# Mutating a minibinder against a cyclic-phosphate processing Receiver domain-containing protein

Target sequence: MNYKLFLDDERHPAEDGWVVARSSKEAIEIVTQRGMPQELALDHDLGFKVWGISGFGQSTEYDTSRTFVRWLIDELDAGRLKLPADFKYSVHSQNPVGSRWLLLTMADIVFQFQPV

Starting minibinder, 87 residues: REEEVSREEARRALVEVLGEEIVEKLLKKYGEEMILDLVRFVAILVYRGDKKAARELKARLKGRMSPEDRRRAREAWEDLRRAIEAQ

Folding the sequences together gives this model.
């Protein structure tokens, strides 16, 4: 079943019809359940993780979509995921280094794994 | 094709992002052909948004790659990412 995945901790997609993930962990869960999306829109910075309100703990762990994209590479390399032939991606990060990293890495993915 | 991003153009773009010292290390490690052709692919796909041309370049490059060349290309992609991270 084709779907579009928008990964951003705060923003909403401009159009309807996107599945929204708010963290790298959530994106991994969605792709694990549904397979690779037909279209992927990525922010880079996803904020700090926040643990529960039950009194103890705060996350010092910063989340970025690099975690998700590195996981994608591993899954594609292992053959557990397959890239659709019409796969599309975009990057909407305002972090210039993060944006370049994502653009380079998604190009790598397309180079290595997108069928003709 | 004359409309394709040249290796010279790709080298300049890469130097603009990473600096000459880092680019020279990458070229020495992987060879000019490999690094600059990967960067040409990125430039066509990302900057020009020309999916057809990018697909055609990909097919030509991969058709010439041995299994060892493909392993080296994966290493090159990772080193390019690492260089970006060091910014």
């Amino acid at each position: 079943m084709n779907y579009k995945l928008f990964l951003d901790d705060e923003r909403h997609p401009a159009e309807d019809g996107w599945v929204v993930a708010r963290s790298s962990k959530e994106a991994i869960e969605i792709v694990t359940q549904r397979g690779m999306p037909q279209e992927l829109a990525l922010d880079h910075d996803l904020g700090f993780k926040v643990w529960g309100i039950s009194g103890f703990g705060q996350s010092t762990e910063y989340d970025t979509s690099r975690t998700f994209v590195r996981w994608l590479i591993d899954e594609l390399d292992a053959g557990r995921l397959k890239l659709p032939a019409d796969f599309k991606y975009s990057v909407h990060s305002q972090n210039p280094v993060g944006s370049r990293w994502l653009l380079l890495t998604m190009a790598d993915i397309v180079f290595q794994f997108q069928p003709v | 094709r004359e409309e394709e991003v040249s290796r010279e153009e790709a080298r300049r773009a890469l130097v603009e992002v990473l600096g000459e010292e880092i680019v020279e290390k990458l070229l020495k490690k992987y060879g000019e052909e490999m690094i600059l052709d990967l960067v040409r692919f990125v430039a066509i796909l990302v900057y020009r948004g020309d999916k057809k041309a990018a697909r055609e370049l990909k097919a030509r490059l991969k058709g010439r790659m041995s299994p060892e060349d493909r392993r080296r290309a994966r290493e090159a992609w990772e080193d390019l990412r690492r260089a970006i991270e060091a910014q």

The site centers on the target helix running from Val97 to Gln112. Binder helices 3 and 4 surround its Phe111, while helix 5 lies along its Trp101, Leu104 and Asp108 and reaches the neighboring Arg66 and Arg70. All structures and binding changes here are computed, and none has been checked by measurement.

Each candidate carries mutations in the binder and is compared with the working design, the best so far.

## A59I

If A59I is made, is binding predicted to suffer?

Result: Yes. Ala59, on helix 4, has no lasting target contact, whereas isoleucine reaches the target's terminal Val116. That added contact does not explain the decline. Ala59 stays.

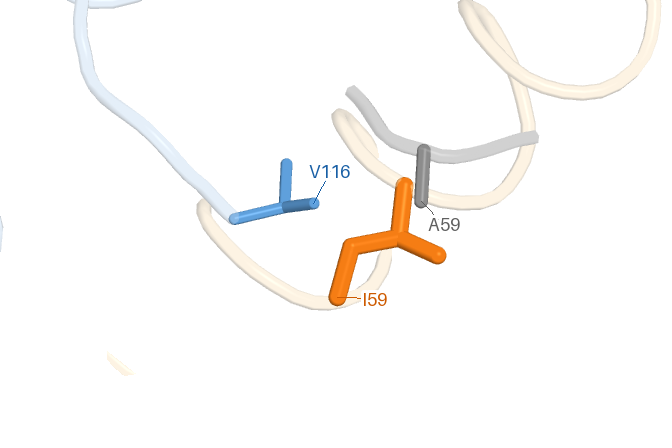
A59I beside target Val116, with the old side chain gray, the new one orange and target residues blue. These views use one predicted model apiece and draw its polar contacts as dashes; a bond that most other predictions lack is treated as absent in the text.

## K62L

Does K62L retain less predicted affinity than the working design?

Result: No, about the same. Lys62, on helix 4, rests against target Phe111 and hydrogen-bonds to the backbone of Phe111 and Gln112. Leucine keeps only the packing, suggesting that those bonds are dispensable if the nonpolar contact remains. Lys62 stays.

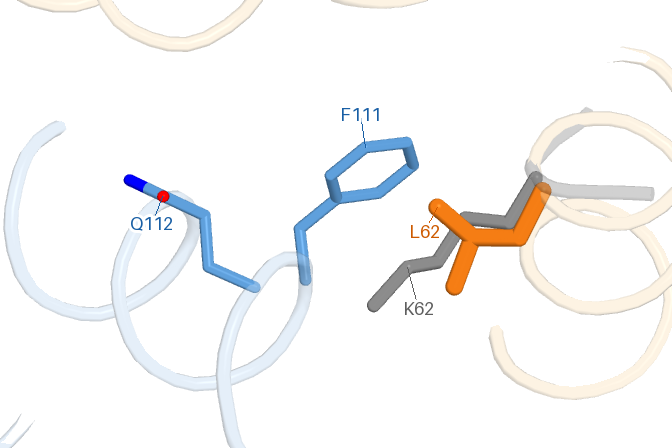
K62L with target Phe111 and Gln112.

## V17I and L61Y

What is the expected affinity change for V17I with L61Y?

Result: A large decrease, with no reliable bound arrangement. Val17, on helix 1, grazes target Arg100, and Leu61, on helix 4, lies against target Phe111. A bulky tyrosine may crowd that ring, though either mutation could be responsible. Neither is kept.

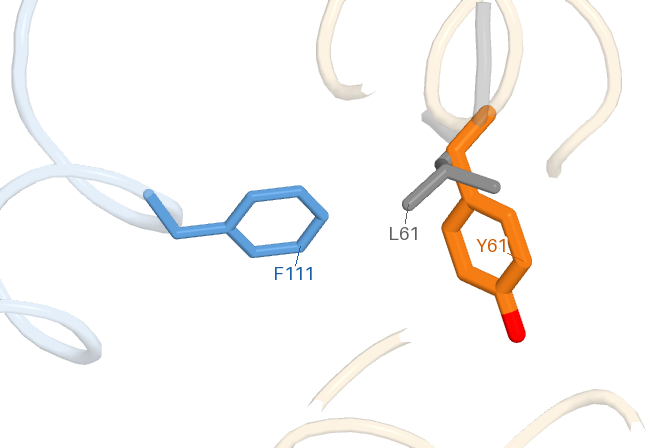
L61Y with target Phe111.

## R81Q and E85Q

Is predicted binding preserved with R81Q and E85Q?

Result: No, it is greatly reduced, and the binder's placement becomes uncertain. On helix 5, Arg81 forms a salt bridge with target Asp108, while Glu85 pairs with target Arg66 and Arg70. Both also touch target Trp101. Neutral glutamines remove the repulsion between Arg81 and target Arg70 but cannot form salt bridges, probably the greater cost. Both charges stay.

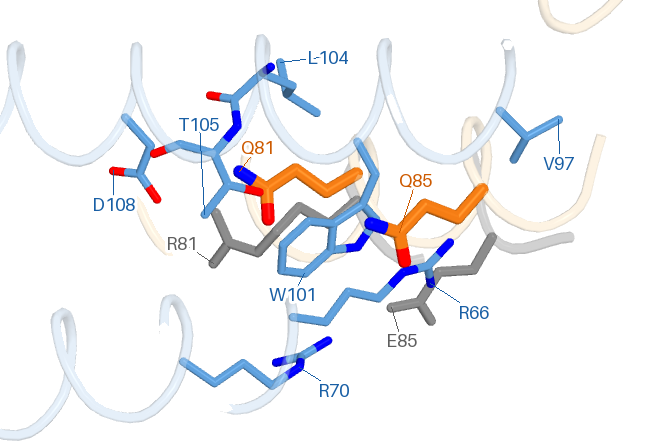
R81Q and E85Q laid onto the earlier design's pose, with target Arg66, Arg70, Trp101 and Asp108.

## E4S and R74K

If E4S and R74K are made, is binding predicted to suffer?

Result: No, it improves. Position 4, in a loop, has no steady target contact before or after. On helix 5, Lys74 keeps arginine's contact with target Gln112 and adds a salt bridge to target Asp77. That charge pair is the likelier cause, although it is not tested alone. Both mutations enter the working design.

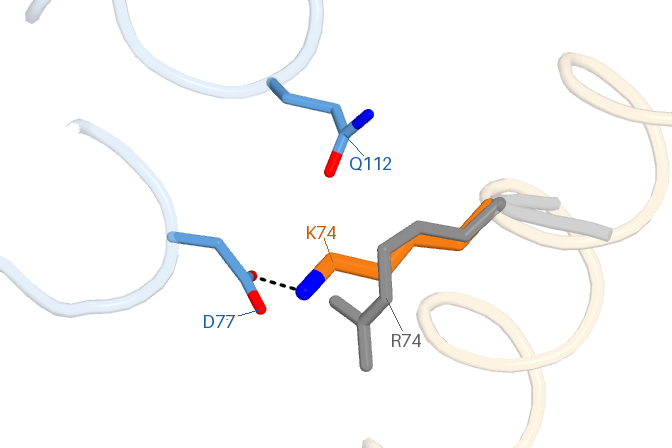
R74K with target Asp77 and Gln112.

## F41Y

Does F41Y retain less predicted affinity than the working design?

Result: Yes, it retains less. Either ring at this helix 3 position meets target Ala107 and Phe111, but with tyrosine, binder Leu45 loses contact with target Tyr89, and binder Lys74 with target Gln112. The hydroxyl may fit poorly in this nonpolar patch and shift the binder. Phe41 stays.

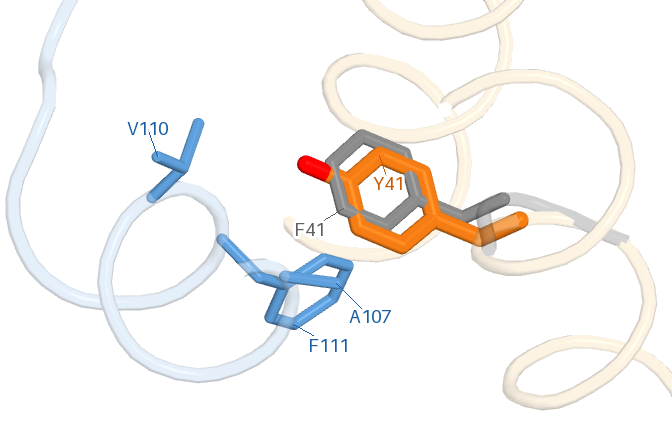
F41Y with target Ala107, Val110 and Phe111.

## K58V and E85L

What is the expected affinity change for K58V with E85L?

Result: A steep decrease, leaving no dependable model of the complex. Lys58, on helix 4, touches target Phe111 and hydrogen-bonds to the backbone of Val110 and Gln114. Glu85 supplies salt bridges and a hydrogen bond to target Trp101. Nonpolar side chains can make none of these bonds, but the two losses cannot be weighed separately. Neither mutation is kept.

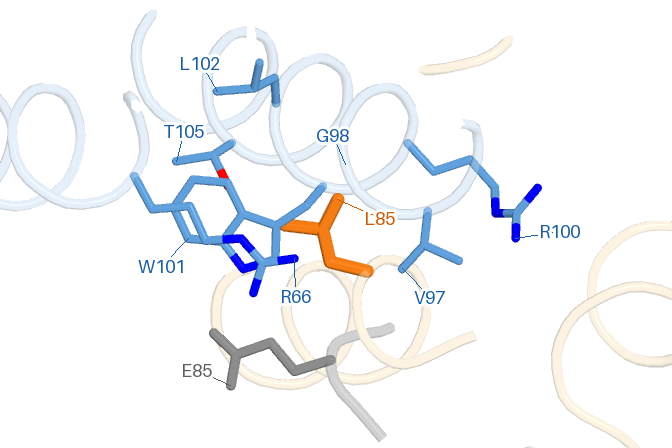
E85L laid onto the earlier design's pose, with target Arg66, Arg100 and Trp101.

## V42I

Is predicted binding preserved with V42I?

Result: No, it falls sharply, and no convincing complex emerges. Val42, on helix 3, only brushes target Leu104 and Ala107. Isoleucine adds just one carbon, so this light contact may conceal a tight space. Val42 stays.

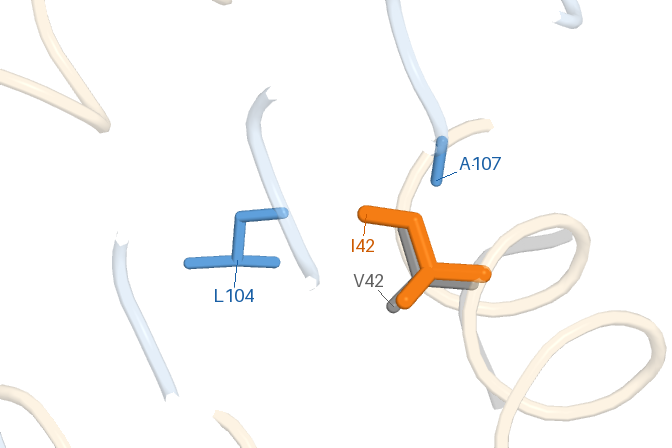
V42I with target Leu104 and Ala107.

## E78N and Q87E

If E78N and Q87E are made, is binding predicted to suffer?

Result: Yes, severely. On helix 5, Asn78 forfeits glutamate's salt bridge to target Arg70. At the binder's tail, Gln87 skims target Val97, whereas Glu87 pairs with target Arg100. Binder Lys58 also loses its bond to target Gln114, and binder Arg81 its contact with target Leu104. The new charge pair apparently cannot compensate, and neither mutation is kept.

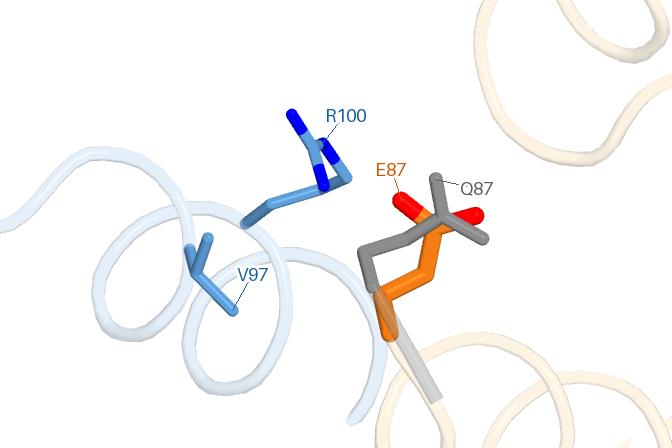
Q87E with target Val97 and Arg100.

## W77F and L80M

Does W77F with L80M retain less predicted affinity than the working design?

Result: No, it holds more. On helix 5, Phe77 keeps tryptophan's contacts with target Leu104, Asp108 and Phe111 but gives up Ala107. Met80 touches target Leu104 more lightly than leucine does. Binder Gln87 gains a hydrogen bond to target Arg100, while Arg81 loses target Leu104 and Glu85 loses target Arg66. The smaller ring may seat better, but these contacts offer no clear explanation. Both mutations are carried forward.

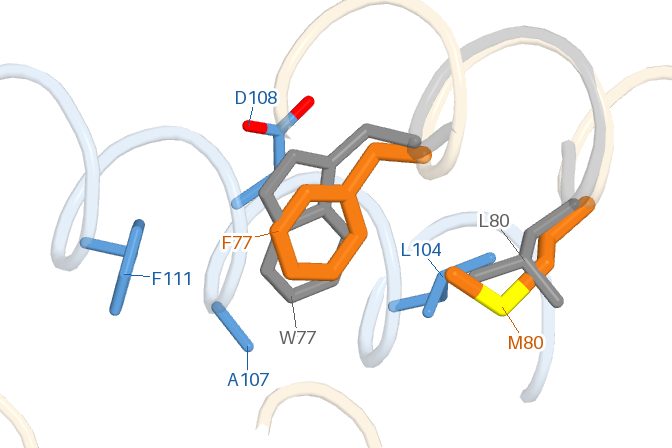
W77F and L80M with target Leu104, Ala107, Asp108 and Phe111.

## V46I and F77Y

What is the expected affinity change for V46I with F77Y?

Result: A large decrease, with the binding position unresolved. Val46, on helix 3, sits against target Leu103, and Phe77 against target Leu104, Asp108 and Phe111. Isoleucine may crowd its spot, or tyrosine may bury a hydroxyl without a partner. Neither is kept.

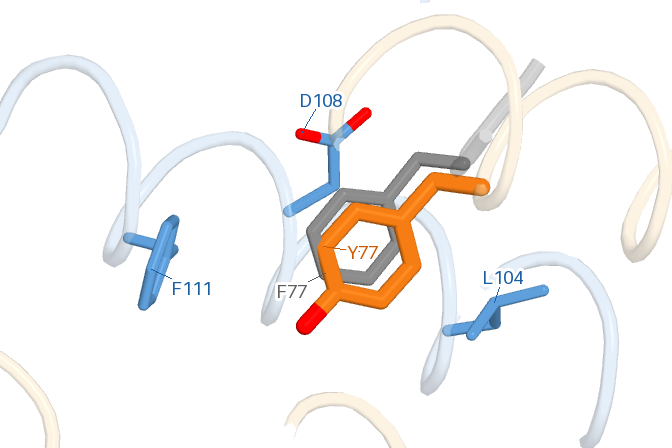
F77Y with target Leu104, Asp108 and Phe111.

## M80I and E85D

Is predicted binding preserved with M80I and E85D?

Result: No, it is much reduced. Ile80 loses methionine's light touch on target Leu104. The shorter Asp85 pairs with target Arg66 instead of Arg70 and still touches Trp101, but no longer hydrogen-bonds to it. Binder Arg81 and Ile84 gain contacts while Val17, Val42 and Phe77 lose some, suggesting a shifted interface. Glutamate's reach may matter as well as its charge. Neither mutation is kept.

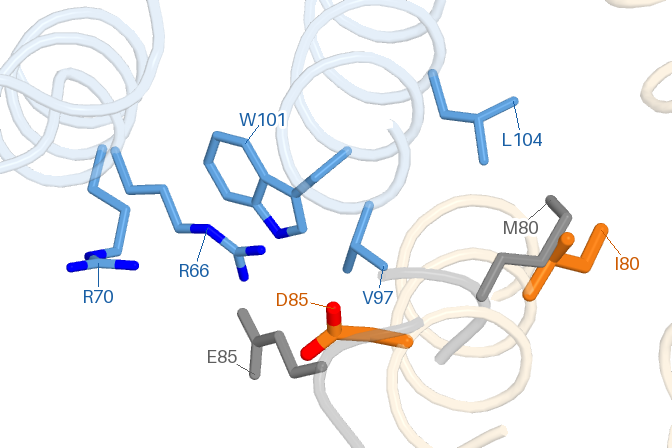
E85D and M80I with target Arg66, Arg70, Trp101 and Leu104.

## V42L and K62V

If V42L and K62V are made, is binding predicted to suffer?

Result: Yes. Leu42 adds target Leu104 to valine's contact with Ala107. Val62 still meets target Phe111 but loses lysine's backbone bonds, while binder Arg55 and Lys58 gain bonds to the target backbone at Ala85 and Phe111. Given K62L and V42I, crowding at position 42 is plausible, though the shorter Val62 could contribute. Neither is kept.

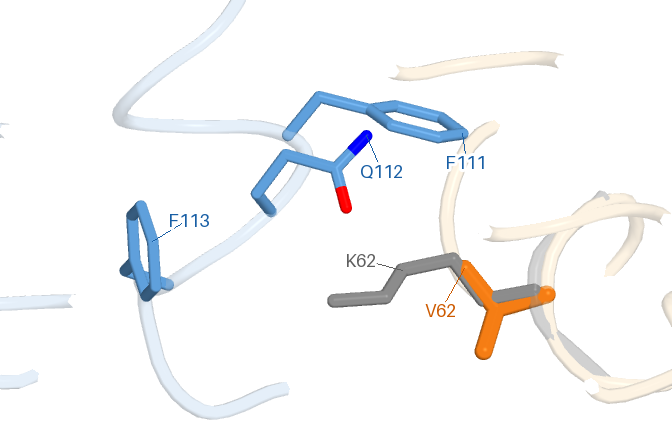
K62V with target Phe111, Gln112 and Phe113.

## V46S

Does V46S retain less predicted affinity than the working design?

Result: No, it holds more. Serine keeps valine's contact with target Leu103 and adds hydrogen bonds to that residue's backbone and to target Tyr89. Binder Val42, Tyr47 and Lys51 gain contacts with target Leu104, Leu103 and Lys88, respectively, although Lys58 and Gln87 lose bonds to target Val110 and Arg100. A small hydroxyl-bearing side chain probably lets helix 3 settle closer while satisfying polar groups. V46S joins the working design.

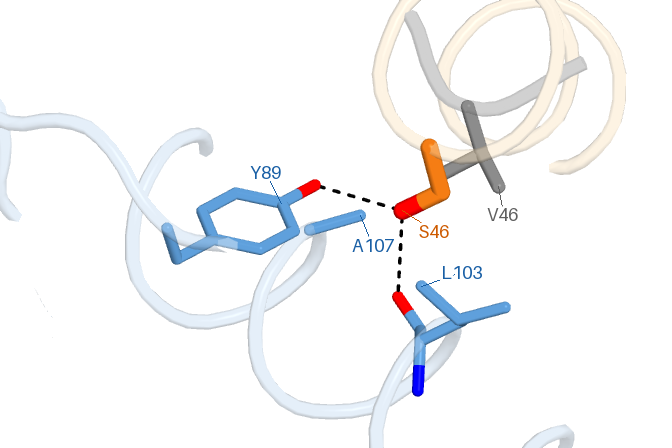
V46S with target Tyr89, Leu103 and Ala107.

## L61D and F77K

What is the expected affinity change for L61D with F77K?

Result: A large decrease, with no trustworthy bound structure. Leu61 and Phe77 both flank target Phe111. Although lysine could in principle pair with target Asp108, placing charges in this nonpolar cluster probably costs both packing and contact with water. Neither mutation is kept.

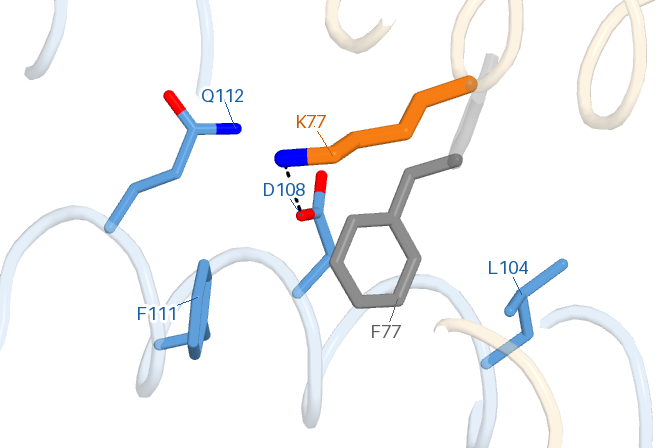
F77K with target Leu104, Asp108, Phe111 and Gln112.

## L45F

Is predicted binding preserved with L45F?

Result: No, it is reduced. Leu45, on helix 3, fits among target Tyr89, Ala107 and Val110. Phenylalanine loses Ala107, perhaps because a flat, rigid ring follows this surface less well than branched leucine. Leu45 stays.

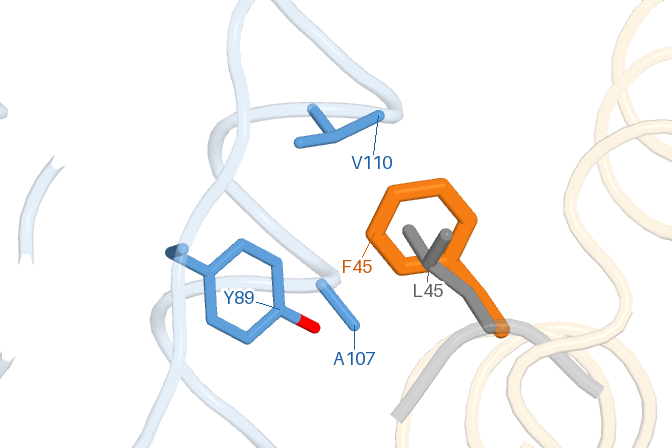
L45F with target Tyr89, Ala107 and Val110.

## The final design

The best design carries E4S, V46S, R74K, W77F and L80M. It is predicted to bind far better than the starting design, with a confidently modelled interface.

Final sequence: REESVSREEARRALVEVLGEEIVEKLLKKYGEEMILDLVRFVAILSYRGDKKAARELKARLKGRMSPEDRRRAKEAFEDMRRAIEAQ

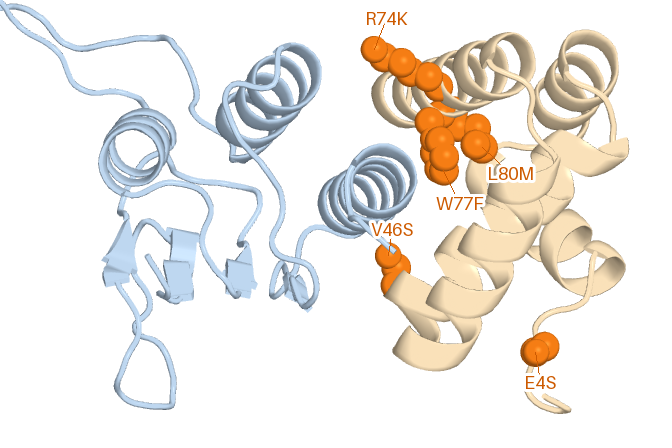
The final complex, with the target pale blue, the binder pale orange and side chains that differ from the start as orange spheres.

## What this target wants

The predictions favor a closely fitted nonpolar core. Binder Leu38, Phe41, Leu61, Met65 and Phe77 surround target Phe111, while Val42 and Leu45 cover target Ala107. Single mutations argue against a hydroxyl at 41, extra bulk at 42 and a ring at 45. Paired mutations suggest avoiding tyrosine or charge at 61 and 77.

Around that core, the predictions favor well-placed polar groups. The clearest case is binder Ser46, small and able to hydrogen-bond to target Tyr89 and the Leu103 backbone. On helix 5, evidence from paired mutations supports Lys74 facing target Asp77, Arg81 facing target Asp108, and glutamates at 78 and 85 near target Arg70. Binder Lys58 and Lys62 bond to the target backbone, though leucine serves about equally at 62. Added contacts alone are a poor guide: those from Ile59 and Glu87 both come in candidates predicted to bind more weakly.